The starting design is a 65-residue helical minibinder, modelled against a YlbF family regulator from Senegalia massiliensis.

Target sequence: MKLLSNSTLDIARELGKTIQDSEEYIEYIKSQEEYYNDSNTMKLKSKLDEKTKLYNKLLVEGQKTDIKNISLEIKELNKKLLKEKKYTNYIKCKSKVEKTIKNVDNILEYYTGISNSKGCNGCKK

Starting binder sequence: SKKEFIKKAENTMEIAIALGVTNIDEIVDMFEDFEEEIEEDDEEEKYILLYFVIRAFFYLLFSRP

Co-folded model of the target and the binder:
Amino acid sequence: MKLLSNSTLDIARELGKTIQDSEEYIEYIKSQEEYYNDSNTMKLKSKLDEKTKLYNKLLVEGQKTDIKNISLEIKELNKKLLKEKKYTNYIKCKSKVEKTIKNVDNILEYYTGISNSKGCNGCKK
Amino acid sequence: SKKEFIKKAENTMEIAIALGVTNIDEIVDMFEDFEEEIEEDDEEEKYILLYFVIRAFFYLLFSRP
Repeated sequence: MKLLSNSTLDIARELGKTIQDSEEYIEYIKSQEEYYNDSNTMKLKSKLDEKTKLYNKLLVEGQKTDIKNISLEIKELNKKLLKEKKYTNYIKCKSKVEKTIKNVDNILEYYTGISNSKGCNGCKK
Repeated sequence: SKKEFIKKAENTMEIAIALGVTNIDEIVDMFEDFEEEIEEDDEEEKYILLYFVIRAFFYLLFSRP
């Protein structure tokens, strides 16, 4: 890093390295590995994703007779998944990193005027 | 113009995402030429460059299936 230059890219590099070296990011990466390597959790998540895709397909097609049963299966799979510690720990650690990132993203959007239309579910902000 | 600068930076961000680079140094290297285009007293272009570099980095932090 040049001492005579405080370039924008040097600032971005320093910010990125600070995040990558942070304890919360390291814990997030560790939790991610534990989550993806846990076969029981992955089996539940895979089933949930499969049923969710089917549910959404049936909604679009307007087939009401099967939707109720699939909705109940999704609800039960969600209950089982929320009991898996590897899943809840992953979500917790991810949320901590996401909060920090959202704060930085909001600051940059304020100063640039560039809108992040996908920064909020169901929001245009 | 500002809009052309933003579009160029956005395209570079999209390329970084497509390549799947997660190291901040590699992402920054892809944006290196943009600093030559920025006027020294143009703070807005500096923030725009920072915005897209950091946004590419943030997107890639969470890019795991």

The binder's third helix lays a row of hydrophobic side chains, including Leu49, Leu50, Ile54, Phe57, Phe58 and Phe62, against the target's helices. Its second helix runs beside the target's Leu9, Arg13 and Lys17, and its tail reaches the target's Gln32 and Tyr36.

Every structure and effect on binding here is a computer prediction, with nothing measured. Each design is compared with the baseline, the best design so far.

## Position 49

Does changing leucine 49 to glutamine make a better binder? No, it is predicted to make a poorer one. Leu49 rests against the target's Thr8 and Leu9, and a polar amide probably suits that contact less well. The mutant has no reliable modelled pose to confirm this.

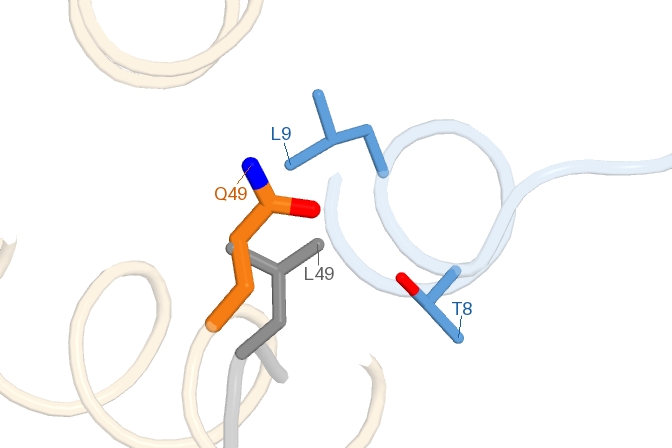
Leucine 49 to glutamine beside the target's Thr8 and Leu9, with the old side chain gray, the new one orange and target residues blue. Dashes in these pictures mark polar contacts in a single prediction; the description keeps to bonds found in a majority of the models.

## Positions 24 and 58

Suppose we change isoleucine 24 to lysine and phenylalanine 58 to methionine: what happens to binding? It is predicted to weaken, and the pose becomes uncertain. Ile24 lies against the target's Arg13, Gly16 and Lys17, where lysine could be repelled. Phe58 covers the target's Ile19, Ile101 and Val104, which flexible methionine may fill less well. Either could be responsible.

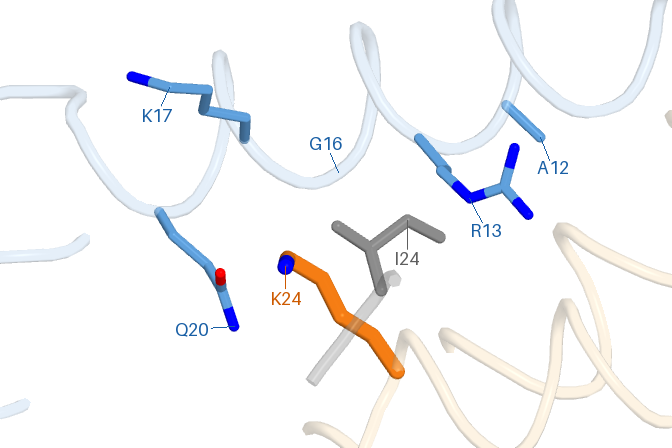
Isoleucine 24 to lysine, with the target's Arg13, Gly16 and Lys17.

## Positions 49 and 65

Do leucine 49 to lysine and proline 65 to tyrosine strengthen or weaken the complex? They are predicted to weaken it greatly, leaving no trustworthy pose. A charge against the target's Thr8 and Leu9 is a plausible cause, given the glutamine result. Replacing Pro65, whose backbone hydrogen bonds to the target's Tyr36, may also contribute.

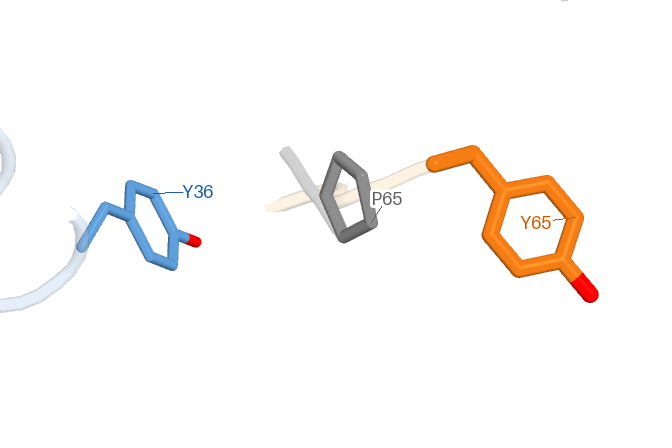
Proline 65 to tyrosine, with the target's Tyr36.

## Positions 31 and 64

Might phenylalanine 31 to tyrosine with arginine 64 to glutamine bind more poorly? No, predicted binding is similar. Either ring at 31 only grazes the target's Leu9. Gln64 gives up arginine's contact with the target's Gln32 and its backbone hydrogen bond to Tyr36, suggesting these are dispensable. The baseline stands.

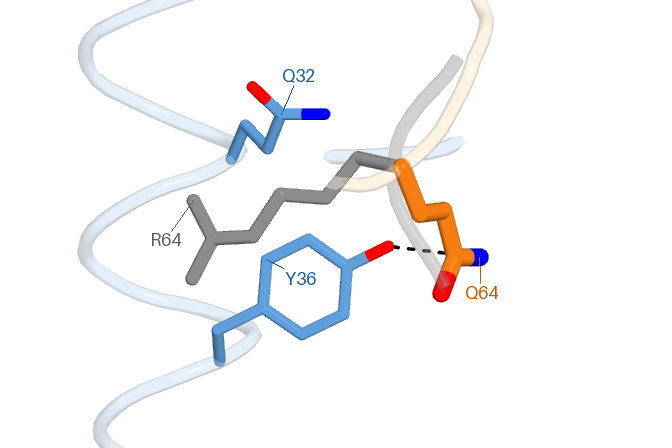
Arginine 64 to glutamine, with the target's Gln32 and Tyr36.

## Positions 35 and 58

With glutamate 35 to glutamine and phenylalanine 58 to leucine, would the binder hold on more firmly? No, less firmly, the prediction says. Gln35 keeps a hydrogen bond to the backbone of the target's Leu9 but loses those to Ser7 and Thr8. Leu58 still reaches the target's Ile101 but not Ile19 or Val104, possibly leaving that patch underfilled.

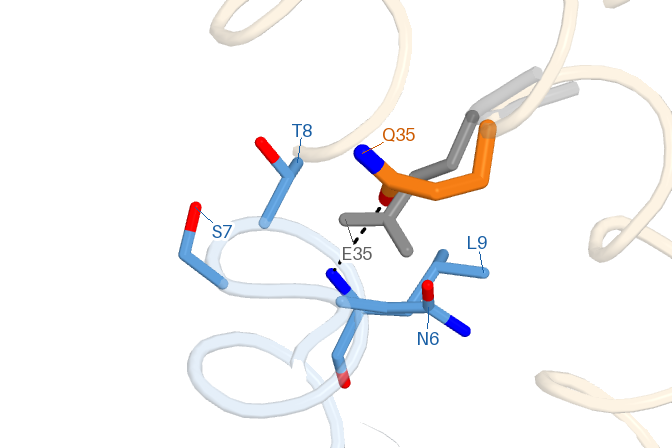
Glutamate 35 to glutamine, with the target's Asn6, Ser7, Thr8 and Leu9.

## Positions 54 and 65

Would isoleucine 54 to methionine with proline 65 to glutamine raise or lower binding? The pair is predicted to raise it, and becomes the baseline. Met54 meets the same target residues as isoleucine, Ala12, Leu15 and Leu108, perhaps fitting better because it is unbranched. Gln65 loses the backbone bond to the target's Tyr36 and just brushes Gln32. The contacts do not single out either mutation.

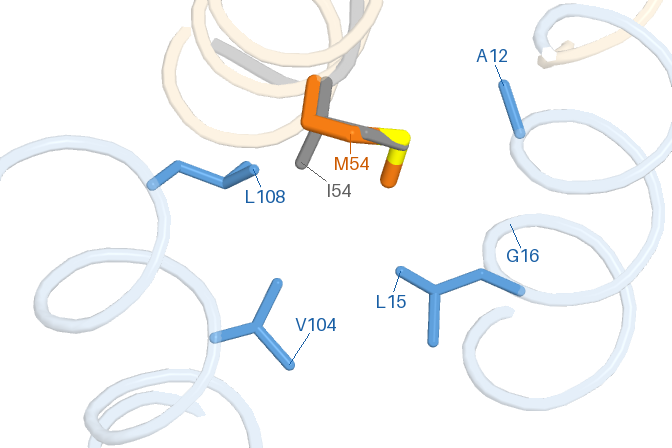
Isoleucine 54 to methionine, with the target's Ala12, Leu15 and Leu108.

## Positions 32 and 43

Do glutamate 32 to aspartate and glutamate 43 to phenylalanine make a better binder? No, it is predicted to be on par, so neither is kept. Asp32 trades a glancing contact with the target's Leu9 for a salt bridge to Arg13, which may be worth little in competition with water. Position 43 stays clear of the interface.

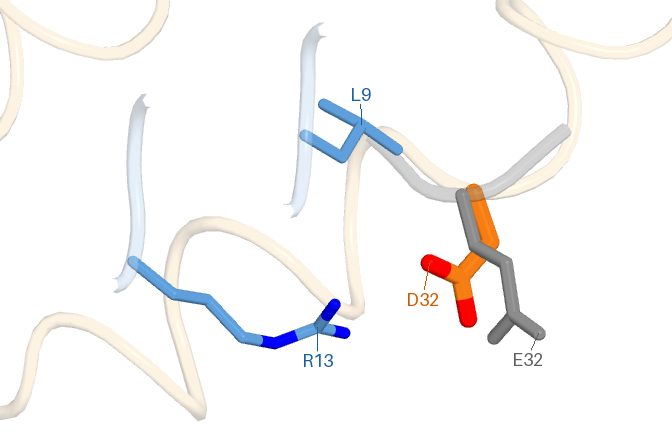
Glutamate 32 to aspartate, with the target's Leu9 and Arg13.

## Position 57

Suppose we introduce phenylalanine 57 to isoleucine: how does binding respond? It is predicted to improve, giving a new baseline. The ring lies over the target's Gly16, Ile19 and Gln20, whereas isoleucine settles against Ala12. The binder's Ile24 and Leu61 now reach the target's Gln20, and Leu50 reaches its Ile11, so the smaller residue may let the helices seat more closely.

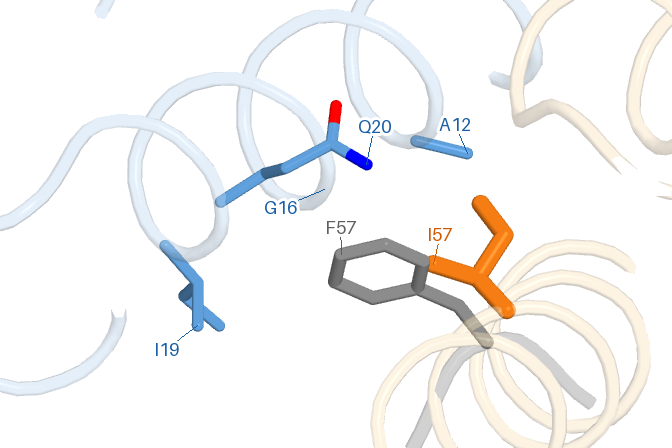
Phenylalanine 57 to isoleucine, with the target's Ala12, Gly16, Ile19 and Gln20.

## Positions 31 and 46

Do phenylalanine 31 to methionine and lysine 46 to asparagine strengthen or weaken the complex? The prediction is a much weaker complex. Met31 packs more fully against the target's Leu9 and Asn46 gains a hydrogen bond to Thr8, although the binder's Leu50 loses the target's Ile11. These contacts hardly explain so large a drop.

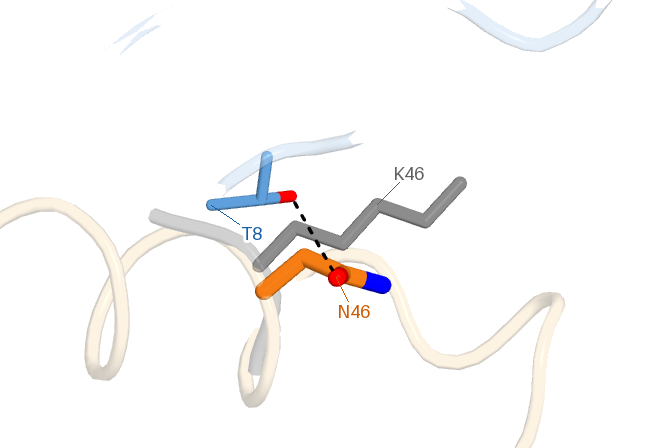
Lysine 46 to asparagine, with the target's Thr8.

## Positions 22 and 62

Might threonine 22 to lysine with phenylalanine 62 to leucine bind more poorly? No, it is expected to bind better, and both mutations join the baseline. Neither residue at 22 steadily touches the target. Leu62 keeps the target's Val97, Glu98 and Ile101, releases Gly122 and Cys123, and makes a backbone hydrogen bond to Tyr28. The binder's Ser63 gains one to the target's Gln32. Leucine may let the helix end settle, though it is never tested alone.

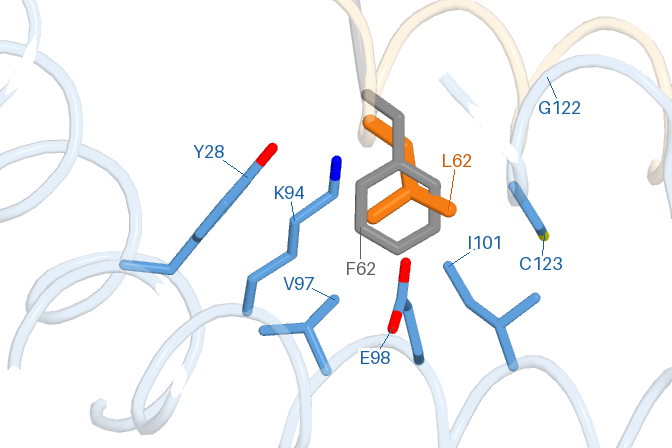
Phenylalanine 62 to leucine, with the target's Tyr28, Val97, Glu98 and Ile101.

## Positions 31 and 58

With phenylalanine 31 to glutamine and phenylalanine 58 to glutamine, would the binder grip more firmly? No, its predicted grip is far weaker. Gln58 hydrogen bonds to the target's Asp105 but abandons Ile19 and Val104, probably a poor trade on a hydrophobic patch. Gln31 touches the target's Leu9, but this is another large drop accompanying loss of the ring at 31, so both changes may matter.

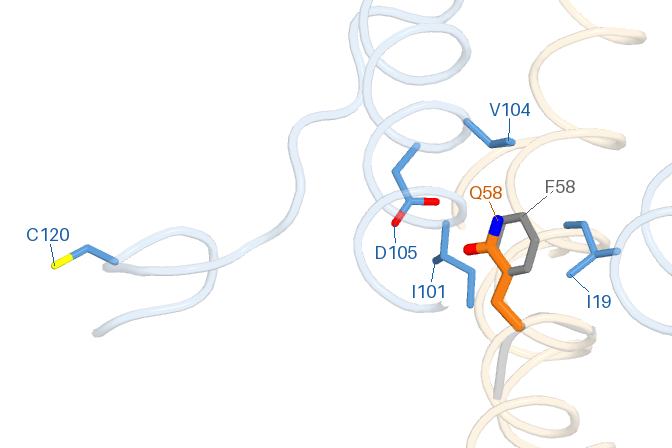
Phenylalanine 58 to glutamine, with the target's Ile19, Ile101, Val104 and Asp105.

## Position 25

Would aspartate 25 to proline raise or lower binding? Neither, by prediction, and the baseline stays. Salt bridges to the target's Arg13 and Lys17 disappear, along with much of the binder's Ile24 packing, while its Tyr51 gains a hydrogen bond to the target's Glu109. Those salt bridges seem to add little overall.

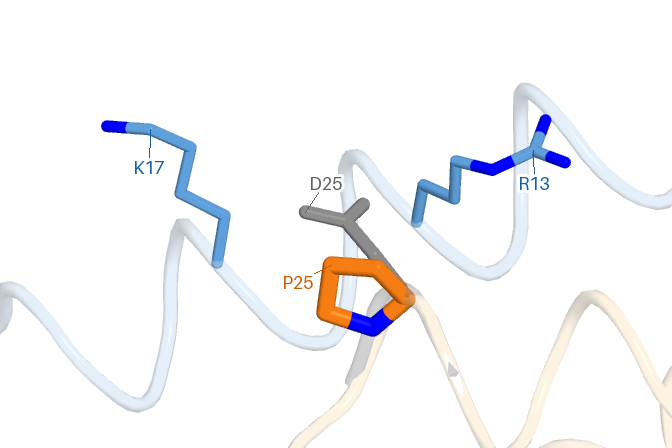
Aspartate 25 to proline, with the target's Arg13 and Lys17.

## Position 32

Does glutamate 32 to glutamine make a better binder? No, it is predicted to match the baseline, which remains. Both side chains merely skim the target's Leu9, so the charge here appears unimportant.

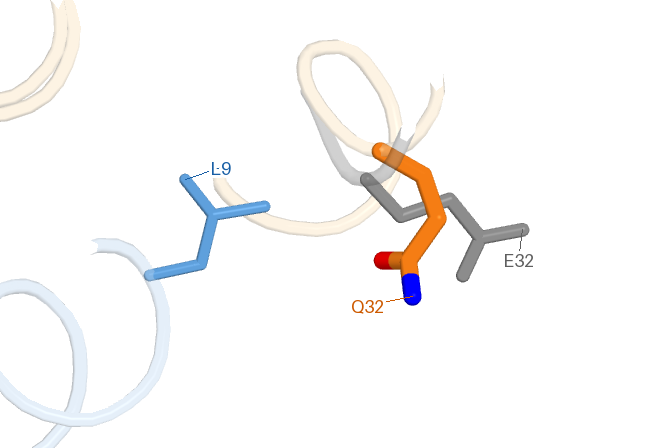
Glutamate 32 to glutamine, with the target's Leu9.

## Positions 47 and 51

Suppose we change tyrosine 47 to histidine and tyrosine 51 to phenylalanine: what follows? Little change in predicted binding, so neither is adopted. His47 still leans on the target's Tyr111 and adds a hydrogen bond to its backbone. Phe51 keeps the target's Leu108, Glu109, Thr112 and Ile114, suggesting the ring does the work without the hydroxyl.

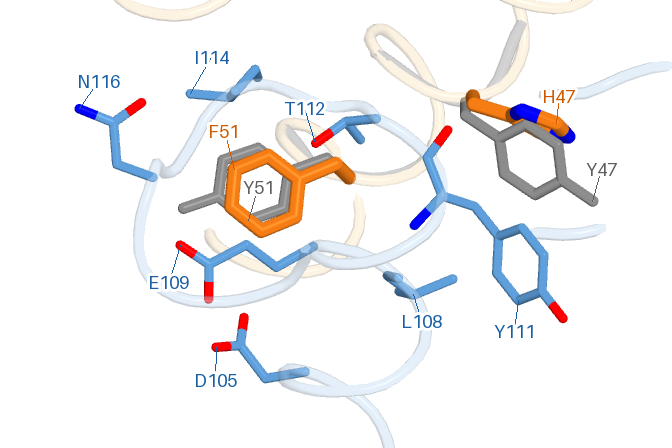
Tyrosine 47 to histidine and tyrosine 51 to phenylalanine, with the target's Leu108, Glu109, Tyr111, Thr112 and Ile114.

## Position 32 again

Does glutamate 32 to leucine strengthen or weaken the complex? It is predicted to do neither, and is set aside. Like glutamate, leucine scarcely reaches the target's Leu9, so its hydrophobic surface probably goes unused.

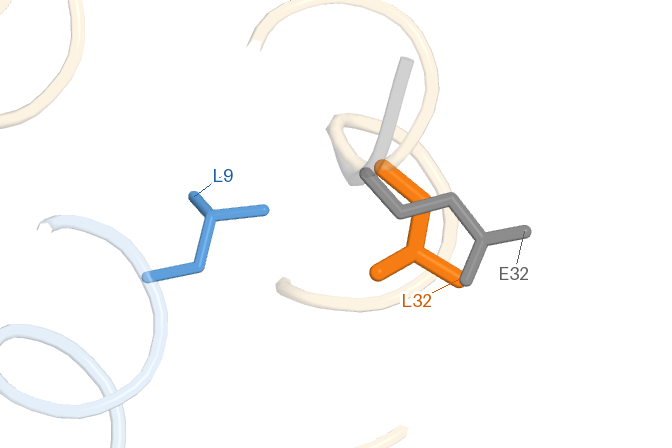
Glutamate 32 to leucine, with the target's Leu9.

## Position 48

Might isoleucine 48 to asparagine bind more poorly? No, binding is expected to be similar, and isoleucine stays. Asn48 loses the target's Thr112 but keeps Ile114. This spot may be open enough to water to tolerate a polar group.

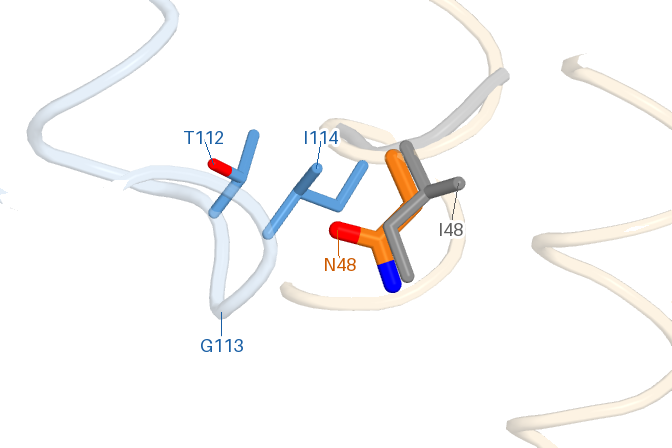
Isoleucine 48 to asparagine, with the target's Thr112 and Ile114.

## Position 35

With glutamate 35 to asparagine, would the binder hold more firmly? No, about as firmly in the prediction, so glutamate remains. Asn35 touches the target's Leu9 but loses the hydrogen bonds to Ser7 and the Thr8 and Leu9 backbone. Their apparent dispensability hints that Leu58, rather than Gln35, caused that earlier pair's decline.

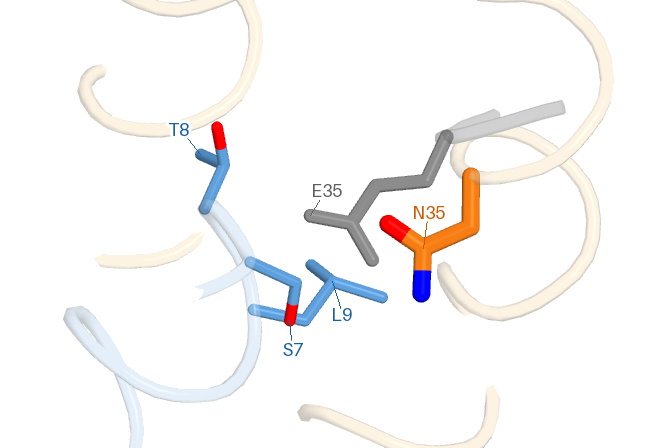
Glutamate 35 to asparagine, with the target's Ser7, Thr8 and Leu9.

## Positions 48 and 55

Would isoleucine 48 to tyrosine with arginine 55 to glutamine raise or lower binding? Predicted binding stays level, and the baseline holds. Tyr48 keeps the target's Thr112 and Ile114 and adds a hydrogen bond to the Thr112 backbone, while Gln55 bonds to Asp105, which arginine only brushes. Lost packing elsewhere, on the target's Ile11 and Ile19, may offset these gains.

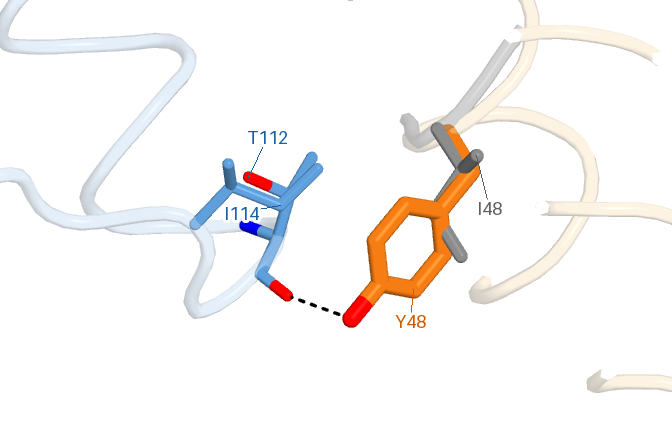
Isoleucine 48 to tyrosine, with the target's Thr112 and Ile114.

## Positions 29 and 53

Do aspartate 29 to proline and valine 53 to lysine make a better binder? No, a far poorer one is predicted. Pro29 loses a salt bridge to the target's Arg13 and could distort the second helix. Lys53 shifts from the target's Ala12 to Leu9, bringing a charge onto hydrophobic surface. Either could do the damage.

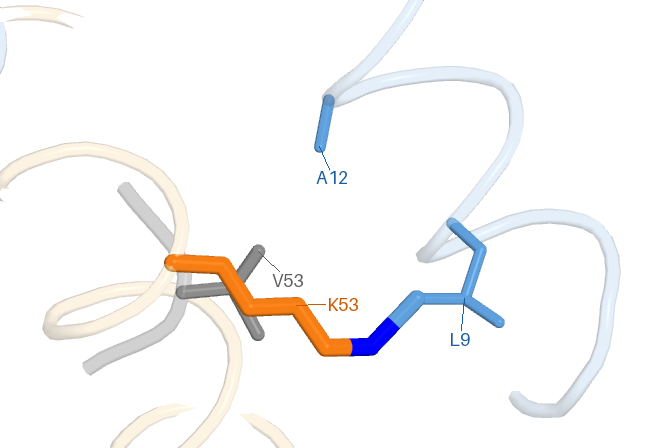
Valine 53 to lysine, with the target's Leu9 and Ala12.

## What this target wants

The best design carries threonine 22 to lysine, isoleucine 54 to methionine, phenylalanine 57 to isoleucine, phenylalanine 62 to leucine and proline 65 to glutamine. It is predicted to bind far better than the start, with a confidently modelled interface.

Final binder sequence: SKKEFIKKAENTMEIAIALGVKNIDEIVDMFEDFEEEIEEDDEEEKYILLYFVMRAIFYLLLSRQ

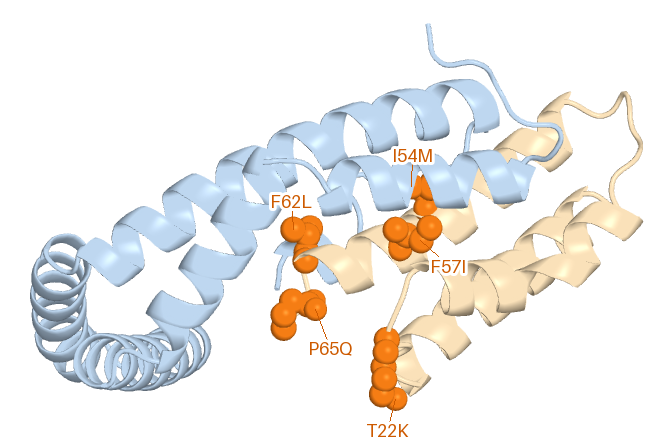
The final complex, with the target pale blue, the binder pale orange and side chains that differ from the start as orange spheres.

The predictions favor a well-fitted hydrophobic face on the binder's third helix. Leu49 covers the target's Thr8 and Leu9, while Leu50, Val53, Met54 and Ile57 gather around its Ala12. Phe58 spans the target's Ile19, Ile101 and Val104, and Leu62 meets its Val97 and Ile101. Bigger is not always better: isoleucine beats phenylalanine at 57, the only gain traced to a single mutation.

Binder positions 25, 32, 35, 47, 48 and 64 look more forgiving, and extra hydrogen bonds or salt bridges around the rim bring no clear predicted benefit.

The predictions argue most directly against a polar residue at binder position 49. On evidence from paired mutations only, they also favor keeping aromatic rings at 31 and 58, and avoiding lysine at 24 or 53 and proline at 29.